Interviewer: The target is the bacterial 16S rRNA (guanine(966)-N(2))-methyltransferase RsmD.

Target sequence: MQITGGKNRGRKIKPVKNPVIRPSKAVVREALFSVLGPNCCSDKQIADFFSGSGIMTLEALSRGAELAISVDSDPDSCTLIRENFAHLKVLDNARVLQMSVTQAISKLAGLNLHFDIIFLDPPYHLPQLGVDAIEQSVAAGILTPDAKVVFEHRSKTQIPECKSMSLWKQKKYGQSTLSFYVFPH

Starting minibinder: MDEEDLPDLTDDEIDALVERYRRSGAGSTPRITLAFIDAIDRSDDSAATERLLRVFQRLIERLRRRR

The predicted pose of the binder on its target:
């Protein structure tokens, strides 16, 4: 799989070997950044929850992110993410936390981090983990006032109501849907 | 799940870290934050993490003071 935009466009990364984990398709990733805008990541802080291969972190860094944090609880995924970060030489701007998203949110709040964008790609059968991550991130105060949260899920999945942020946009790409959340104004 | 090696940064060690970051011209918060993320990622209990977070706050506060 490869980075679709920014200064590292076309650079390849090692994919997840586990066939159960579906990587975001390049066309879905390009569409995501088209919705957010061409400069959405410039000098921004981003978090990549349920990161898998680290591809969303690498896309954001290629597009000018100042800081990017990948979170994944799976040890094999975290090893892969660290290898991909080292290969692309992004370790001055990115790290992995090997823990649950719930645990990571608490620790990130303790570091006074405020994210402009959070990407969420939880296991398809556990969409509540995505909504929980939004609610926990708001409660922990780790989002900027203009933050956007991007939640990738199956198109046929009923997503539980999110109380702390408003659904801004929703875009369907075959069996995958991107739901974009913002704070109400 | 107390680990004694985690509260081992003294005021002098924190001052040395501050001076190192100021001299490098990379006293930017992101590099320090990434180092603490690495340490937290290696930590295996909440008490150790709390001590690391306290050290982080002391370090950032001292870096915000201008020389």
């Amino acid at each position: 799989m490869q980075i679709t935009g920014g200064k590292n466009r076309g650079r390849k990364i090692k994919p997840v070997k586990n066939p159960v984990i579906r990587p975001s398709k390049a066309v879905v990733r390009e569409a995501l950044f088209s919705v957010l805008g061409p400069n959405c990541c410039s000098d921004k802080q981003i978090a990549d929850f349920f990161s898998g291969s680290g591809i969303m972190t690498l896309e954001a860094l290629s597009r000018g992110a100042e800081l990017a944090i990948s979170v994944d609880s799976d040890p094999d995924s975290c090893t892969l993410i660290r290898e991909n970060f080292a290969h692309l030489k992004v370790l001055d701007n990115a790290r992995v936390l090997q823990m649950s998203v719930t645990q990571a949110i608490s620790k990130l709040a303790g570091l006074n981090l405020h994210f402009d964008i959070i990407f969420l790609d939880p296991p398809y059968h556990l969409p509540q983990l995505g909504v929980d991550a939004i609610e926990q991130s708001v409660a922990a105060g780790i989002l900027t006032p203009d933050a956007k949260v991007v939640f990738e899920h199956r198109s046929k999945t009923q997503i539980p109501e999110c109380k702390s942020m408003s659904l801004w946009k929703q875009k369907k790409y075959g069996q995958s849907t991107l739901s974009f959340y913002v704070f109400p104004h | 799940m107390d680990e004694e090696d985690l509260p081992d940064l003294t005021d002098d060690e924190i001052d040395a870290l501050v001076e190192r970051y100021r001299r490098s011209g990379a006293g930017s918060t992101p590099r320090i934050t990434l180092a603490f993320i690495d340490a937290i990622d290696r930590s295996d209990d909440s008490a150790a993490t709390e001590r690391l977070l306290r050290v982080f706050q002391r370090l950032i506060e001292r870096l915000r003071r201008r020389r």

Designer: Every structure and binding outcome here comes from computation rather than experiment.

Interviewer: The first step gives the binder lysine in place of Leu34, phenylalanine in place of Ile37 and histidine in place of Phe56. Does that weaken or strengthen the association?

Designer: It greatly weakens the predicted association. Leu34 originally lies against the target's Leu67 and Asp92 through Arg95, while Ile37 and Phe56 share the target's Leu111. The variant has no reliable placement. Disrupting this hydrophobic face probably matters, though no substitution can be singled out.

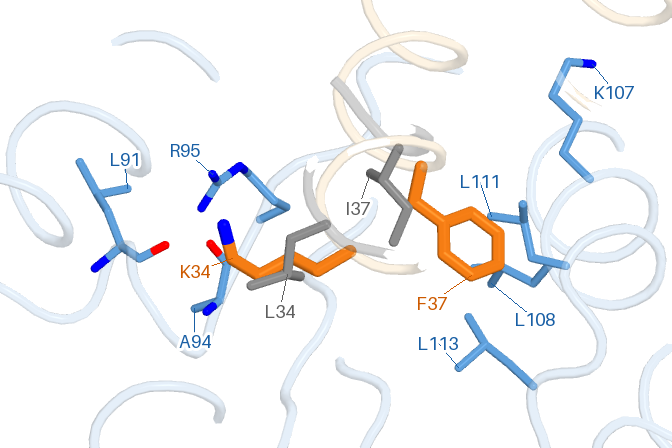
Phenylalanine in place of Ile37 and lysine in place of Leu34, overlaid on the earlier pose, with old side chains gray, new ones orange and target residues, including Arg95 and Leu111, blue. Here and below, any dashes link polar atoms that lie close in one sampled model; the text goes by what most predictions agree on, which may be fewer bonds.

Interviewer: What is the expected effect of asparagine in place of the binder's Asp41?

Designer: Essentially no effect is expected, so aspartate stays. Asparagine loses the salt bridge to the target's Arg82, but keeps the contact with its Leu97 and the hydrogen bond to its Gln98 backbone. A new hydrogen bond to the target's Val96 backbone may compensate.

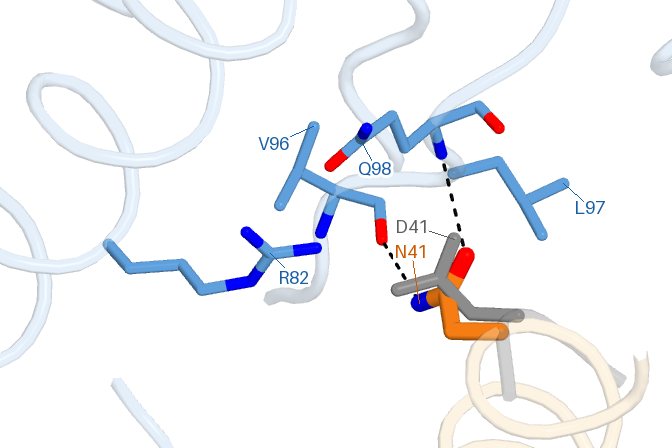
Asparagine in place of Asp41, with target residues Arg82, Val96, Leu97 and Gln98.

Interviewer: Is isoleucine in place of the binder's Leu34 good or bad news?

Designer: Bad news: predicted binding suffers. Isoleucine still meets the target's Leu67, Ala94 and Arg95, but misses Asp92 and Asn93, and the binder's Asp41 loses its salt bridge. Branching closer to the backbone may suit this patch less well.

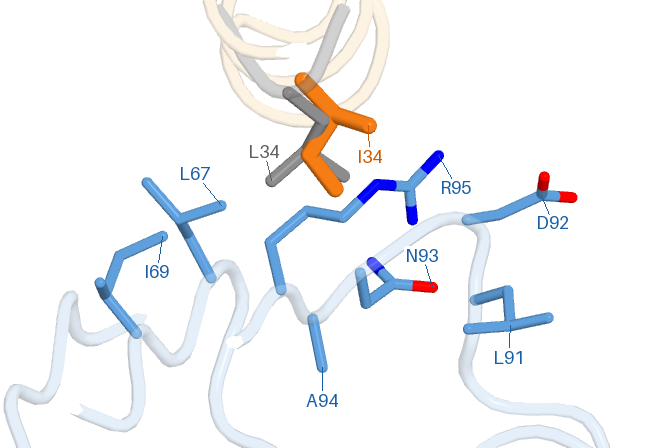
Isoleucine in place of Leu34, with target residues Leu67 and Asp92 through Arg95.

Interviewer: Does the binder become weaker or stronger with phenylalanine in place of Asp41, serine in place of Leu53 and tyrosine in place of Gln57?

Designer: Weaker, by prediction. Phe41 finds the target's Met99, Lys107 and Leu108, but the polar bonds from binder positions 41 and 57 disappear. Ser53 only grazes the target's Gly110 and Leu111, where leucine rests. The added packing apparently cannot cover these losses.

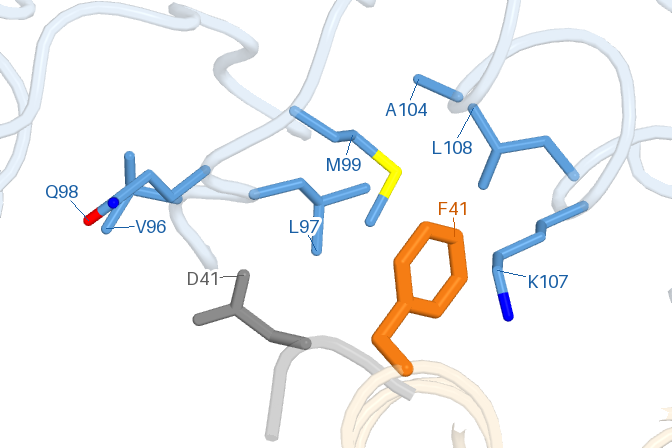
Phenylalanine in place of Asp41, with target residues Leu97, Met99, Lys107 and Leu108.

Interviewer: With alanine in place of Ser28, phenylalanine in place of Leu53 and histidine in place of Gln57, how does the binder compare with the best design so far?

Designer: It is predicted to be stronger, and all three substitutions carry forward. Phe53 keeps leucine's contacts with the target's Gly110 and Leu111 and adds Lys107. His57 preserves the hydrogen bond to the target's Gly110 backbone, trading another to Asn112 for contact with Leu111. Binder position 28 makes no lasting contact either way. The rings may cover this target helix more fully, but their contributions are not isolated.

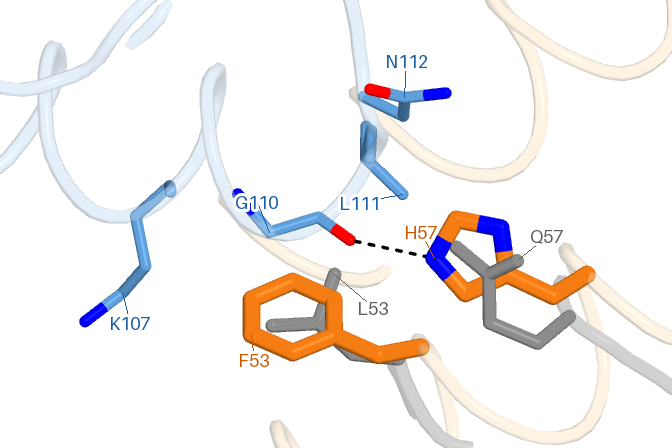
Phenylalanine in place of Leu53 and histidine in place of Gln57, with target residues Lys107, Gly110, Leu111 and Asn112.

Interviewer: Does alanine in place of the binder's Leu59 weaken or strengthen the association?

Designer: It strengthens the modelled association, making this the best design so far. Neither side chain steadily touches the target. The binder's His57 gains contact with the target's Asn112, perhaps through a small helix adjustment, but contacts at position 59 offer no explanation.

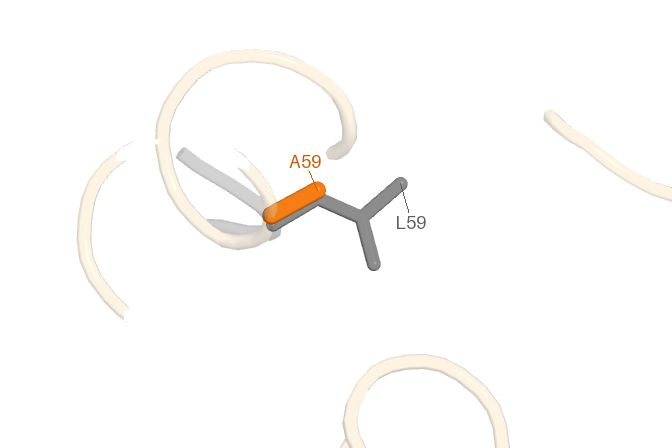
Alanine in place of Leu59, with no target residue near enough to draw.

Interviewer: What should I expect from a binder with asparagine in place of Asp38, arginine in place of Phe53 and tyrosine in place of Phe56?

Designer: Binding is expected to diminish sharply. Asn38 has a hydrogen bond to the target's Arg95 where aspartate has a salt bridge, and Arg53 loses the target's Lys107. Tyr56 adds the target's Leu113, but the binder's Asp41 loses its salt bridge too. A more positive binder face may suit these basic target residues poorly.

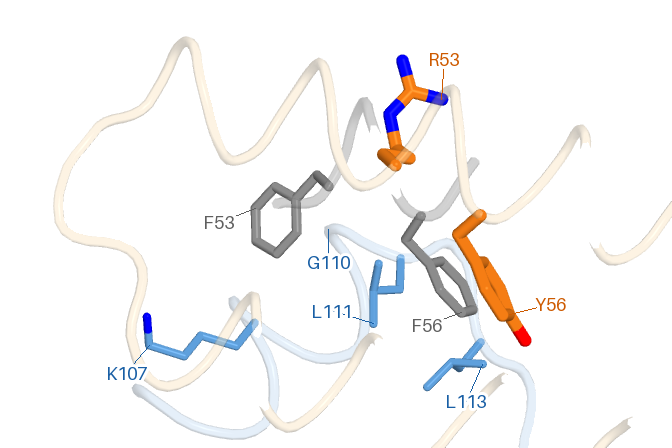
Arginine in place of Phe53 and tyrosine in place of Phe56, with target residues Lys107, Gly110, Leu111 and Leu113.

Interviewer: Is it good or bad news if the binder has isoleucine in place of Leu34, glutamate in place of Asp41 and methionine in place of Phe53?

Designer: Bad news: computed binding falls steeply. Ile34 retains leucine's contacts this time. However, Glu41 loses the bonds to the target's Arg82 and Gln98, and Met53 lets go of the target's Leu111. Glutamate keeps the charge, but its extra length may misplace it.

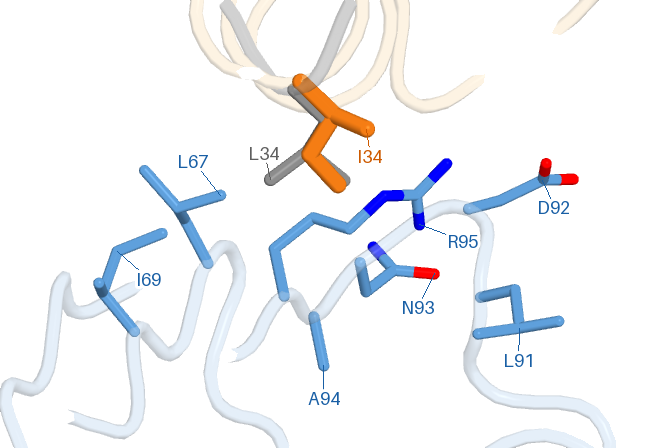
Isoleucine in place of Leu34, with target residues Leu67, Ile69 and Leu91 through Arg95.

Interviewer: Do valine in place of Arg31, methionine in place of Leu34 and valine in place of Phe56 make a weaker or stronger binder?

Designer: A much weaker one is predicted, with no dependable binding arrangement. Arg31 only brushes the target's Asp92 beforehand, so disturbed packing at binder positions 34 and 56 seems the likelier cause, though the effects cannot be separated.

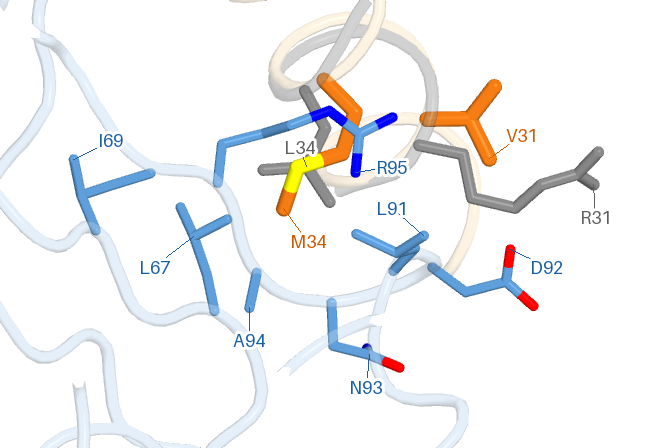
Methionine in place of Leu34 and valine in place of Arg31, with target residues Leu67 and Asp92 through Arg95.

Interviewer: How does a binder with only glutamate in place of Leu34 compare with the best design so far?

Designer: It is far weaker in the prediction, and its position on the target is uncertain. Leucine's spot lies between the target's Leu67 and Asp92 through Arg95. A carboxylate there would probably pay for shedding water and might be repelled by that aspartate.

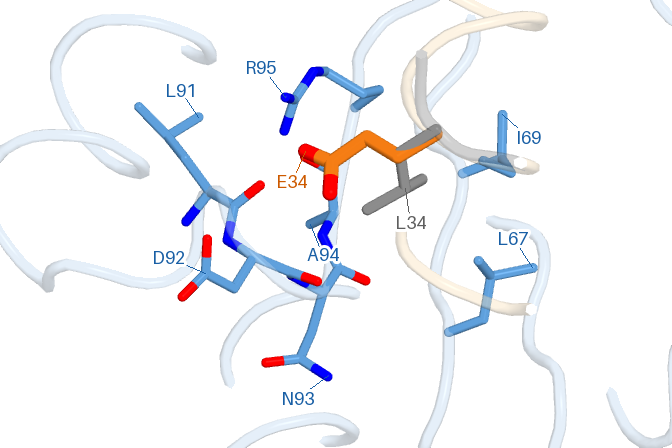
Glutamate in place of Leu34, overlaid on the earlier pose, with target residues Leu67, Asp92 and Arg95.

Interviewer: Does the association weaken or strengthen when the binder has phenylalanine in place of Leu34, serine in place of Phe53 and phenylalanine in place of His57?

Designer: The predicted association weakens greatly. Phe34 keeps leucine's partners and adds the target's Ile69, which the binder's Ile37 loses. Ser53 exchanges the ring's packing for a hydrogen bond to the target's Gly110 backbone, and Phe57 makes no persistent contact. A looser hold on the target helix plausibly contributes.

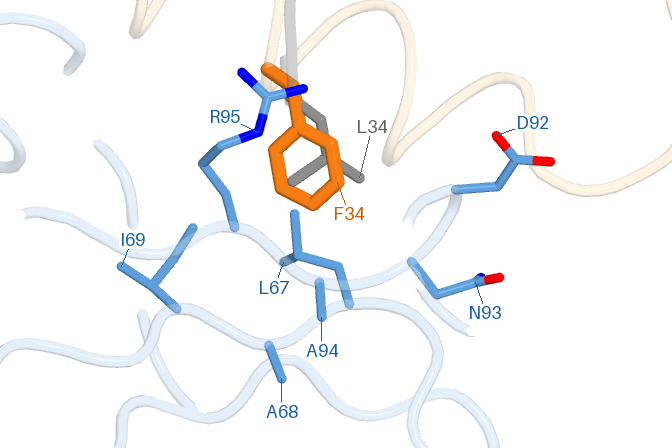
Phenylalanine in place of Leu34, with target residues Leu67, Ile69 and Asp92 through Arg95.

Interviewer: What is expected of a binder with alanine in place of Asp38, methionine in place of Phe56 and tyrosine in place of His57?

Designer: Greatly diminished binding is expected, with no trustworthy complex to inspect. Alanine cannot keep the salt bridge to the target's Arg95, and the other substitutions may disturb packing around its Leu111. Any of them could contribute.

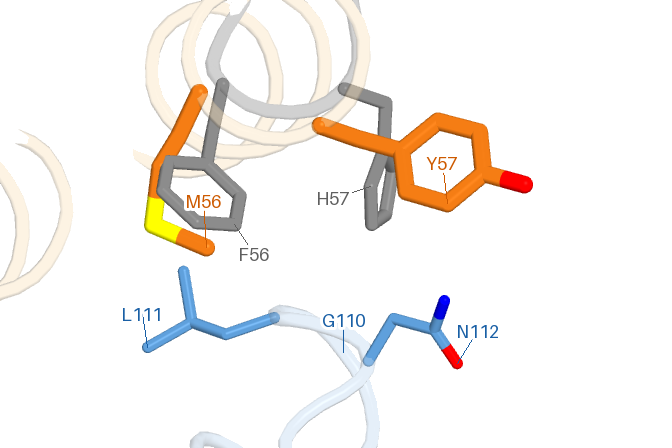
Tyrosine in place of His57 and methionine in place of Phe56, with target residues Gly110, Leu111 and Asn112.

Interviewer: Is glutamate in place of the binder's Ser46 good or bad news?

Designer: Neutral news: predicted binding is about the same, and serine stays. Neither residue holds a steady contact with the target, which probably explains the tolerance.

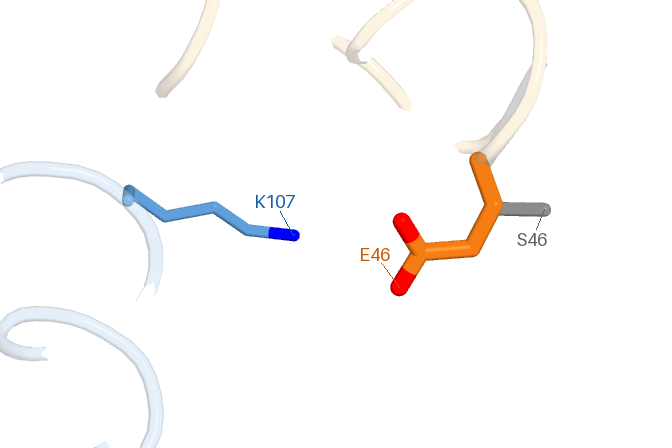
Glutamate in place of Ser46, with target residue Lys107.

Interviewer: Is the binder weaker or stronger with methionine in place of Asp41, aspartate in place of Phe53 and isoleucine in place of Phe56?

Designer: Much weaker, as modelled, and it cannot be placed reliably. The step removes the partner of the target's Arg82 and both phenyl rings resting on its Leu111. Offering that leucine a charged neighbour may compound the loss.

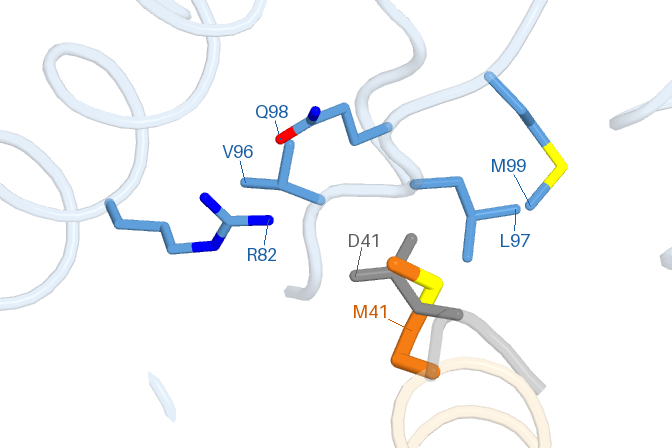
Methionine in place of Asp41, with target residues Arg82 and Val96 through Met99.

Interviewer: Is a binder with alanine in place of Pro30 stronger or weaker than the best design so far?

Designer: Neither: it is predicted to be about on par, so proline remains. Proline leans on the target's Glu66, whereas alanine just skims Glu66 and Leu67. That contact appears to contribute little.

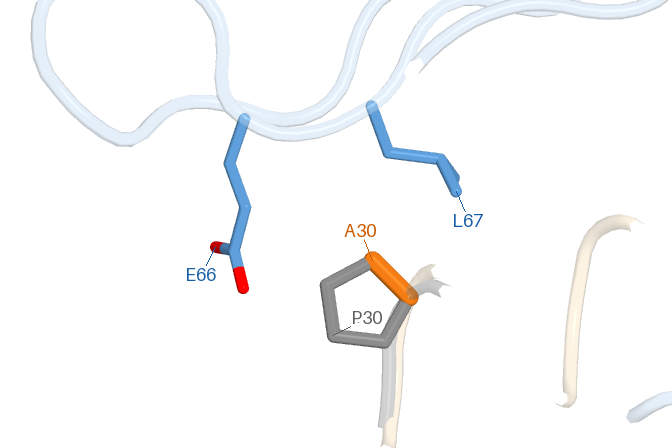
Alanine in place of Pro30, with target residues Glu66 and Leu67.

Interviewer: Does aspartate in place of the binder's Ile40 weaken or strengthen the association?

Designer: It severely weakens the computed association, leaving no convincing placement. Isoleucine sits against the target's Lys107 and Leu111. Although aspartate could in principle pair with lysine, this spot seems to need a nonpolar surface.

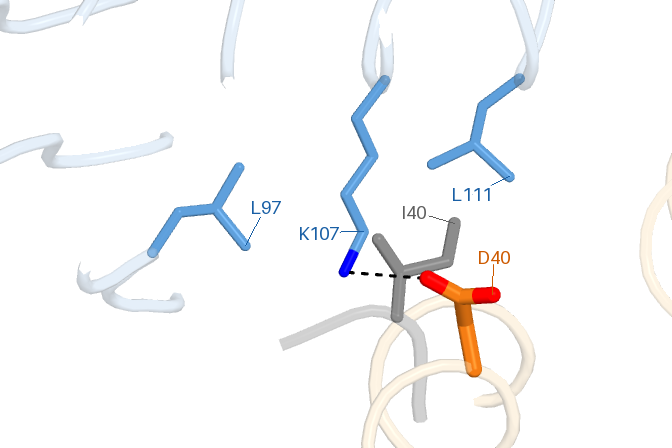
Aspartate in place of Ile40, with target residues Leu97, Lys107 and Leu111.

Interviewer: What is the expected effect of giving the binder valine in place of Asp41, glutamine in place of Thr49 and asparagine in place of His57?

Designer: Binding is expected to diminish. Val41 touches the target's Leu97 and Met99 but lacks aspartate's polar bonds. Gln49 hardly reaches threonine's partner, the target's Lys107, and Asn57 keeps none of histidine's steady contacts. These losses probably add up.

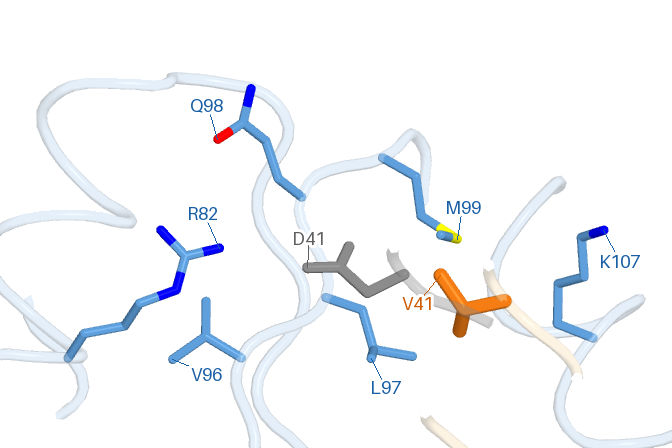
Valine in place of Asp41, with target residues Arg82, Leu97, Gln98 and Met99.

Interviewer: Is tryptophan in place of the binder's Phe56 good or bad news?

Designer: Bad news: predicted binding suffers heavily. Tryptophan still meets the target's Leu111, but the binder's His57 loses its packing against the target's Leu111 and Asn112. The larger ring may disturb its neighbour's fit.

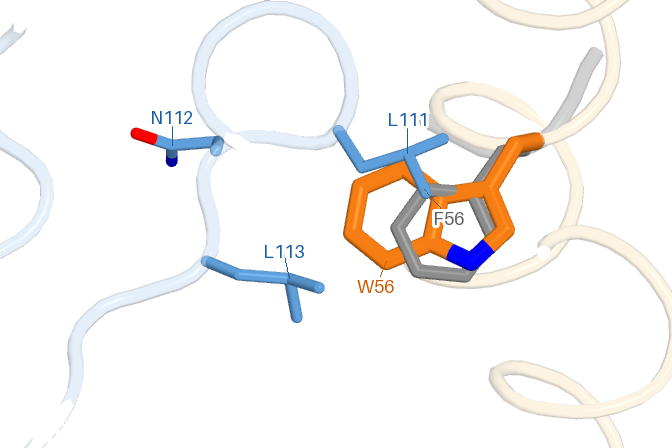
Tryptophan in place of Phe56, with target residues Leu111, Asn112 and Leu113.

Interviewer: Which design is best overall?

Designer: The one with alanine in place of Ser28, phenylalanine in place of Leu53, histidine in place of Gln57 and alanine in place of Leu59. It is predicted to bind far better than the starting design, and its interface is modelled with confidence.

Final sequence: MDEEDLPDLTDDEIDALVERYRRSGAGATPRITLAFIDAIDRSDDSAATERLFRVFHRAIERLRRRR

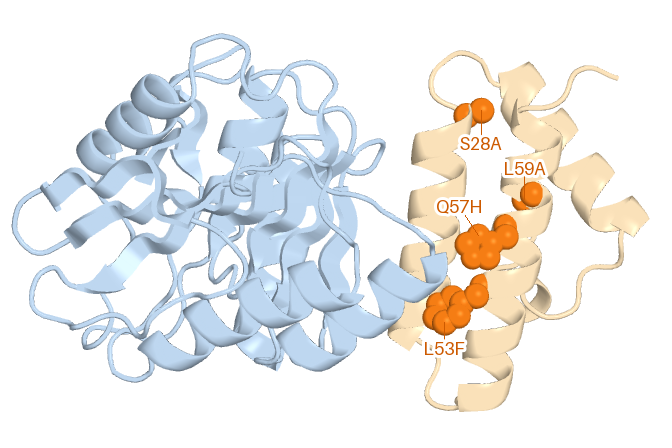
The final complex, with the target pale blue, the binder pale orange and side chains that differ from the start as orange spheres.

Interviewer: What does this target want from a binder?

Designer: The predictions favor a closely fitted hydrophobic face with polar bonds around it. On the binder's second helix, Leu34 meets the target's Leu67 and Asp92 through Arg95, Ile37 spans the target's strands and Leu111, and Ile40 covers its Lys107 and Leu111. Alongside them, the binder's Asp38 pairs with the target's Arg95. Position 41 takes aspartate or asparagine, both short and able to hydrogen-bond to the target's backbone.

On the binder's third helix, the predictions favor phenylalanine at 53 and 56 and histidine at 57, gathered around the target's Leu111, with the histidine also bonding to the target's Gly110 backbone. Away from the interface, alanine is preferred to leucine at 59. Positions 30 and 46 tolerate alanine and glutamate, respectively.

The preferences at binder positions 37, 38, 53 and 57 are less certain, because those change only alongside others. The clearest things to avoid, by prediction, are negative charge at 34 or 40, isoleucine at 34 and the extra bulk of tryptophan at 56.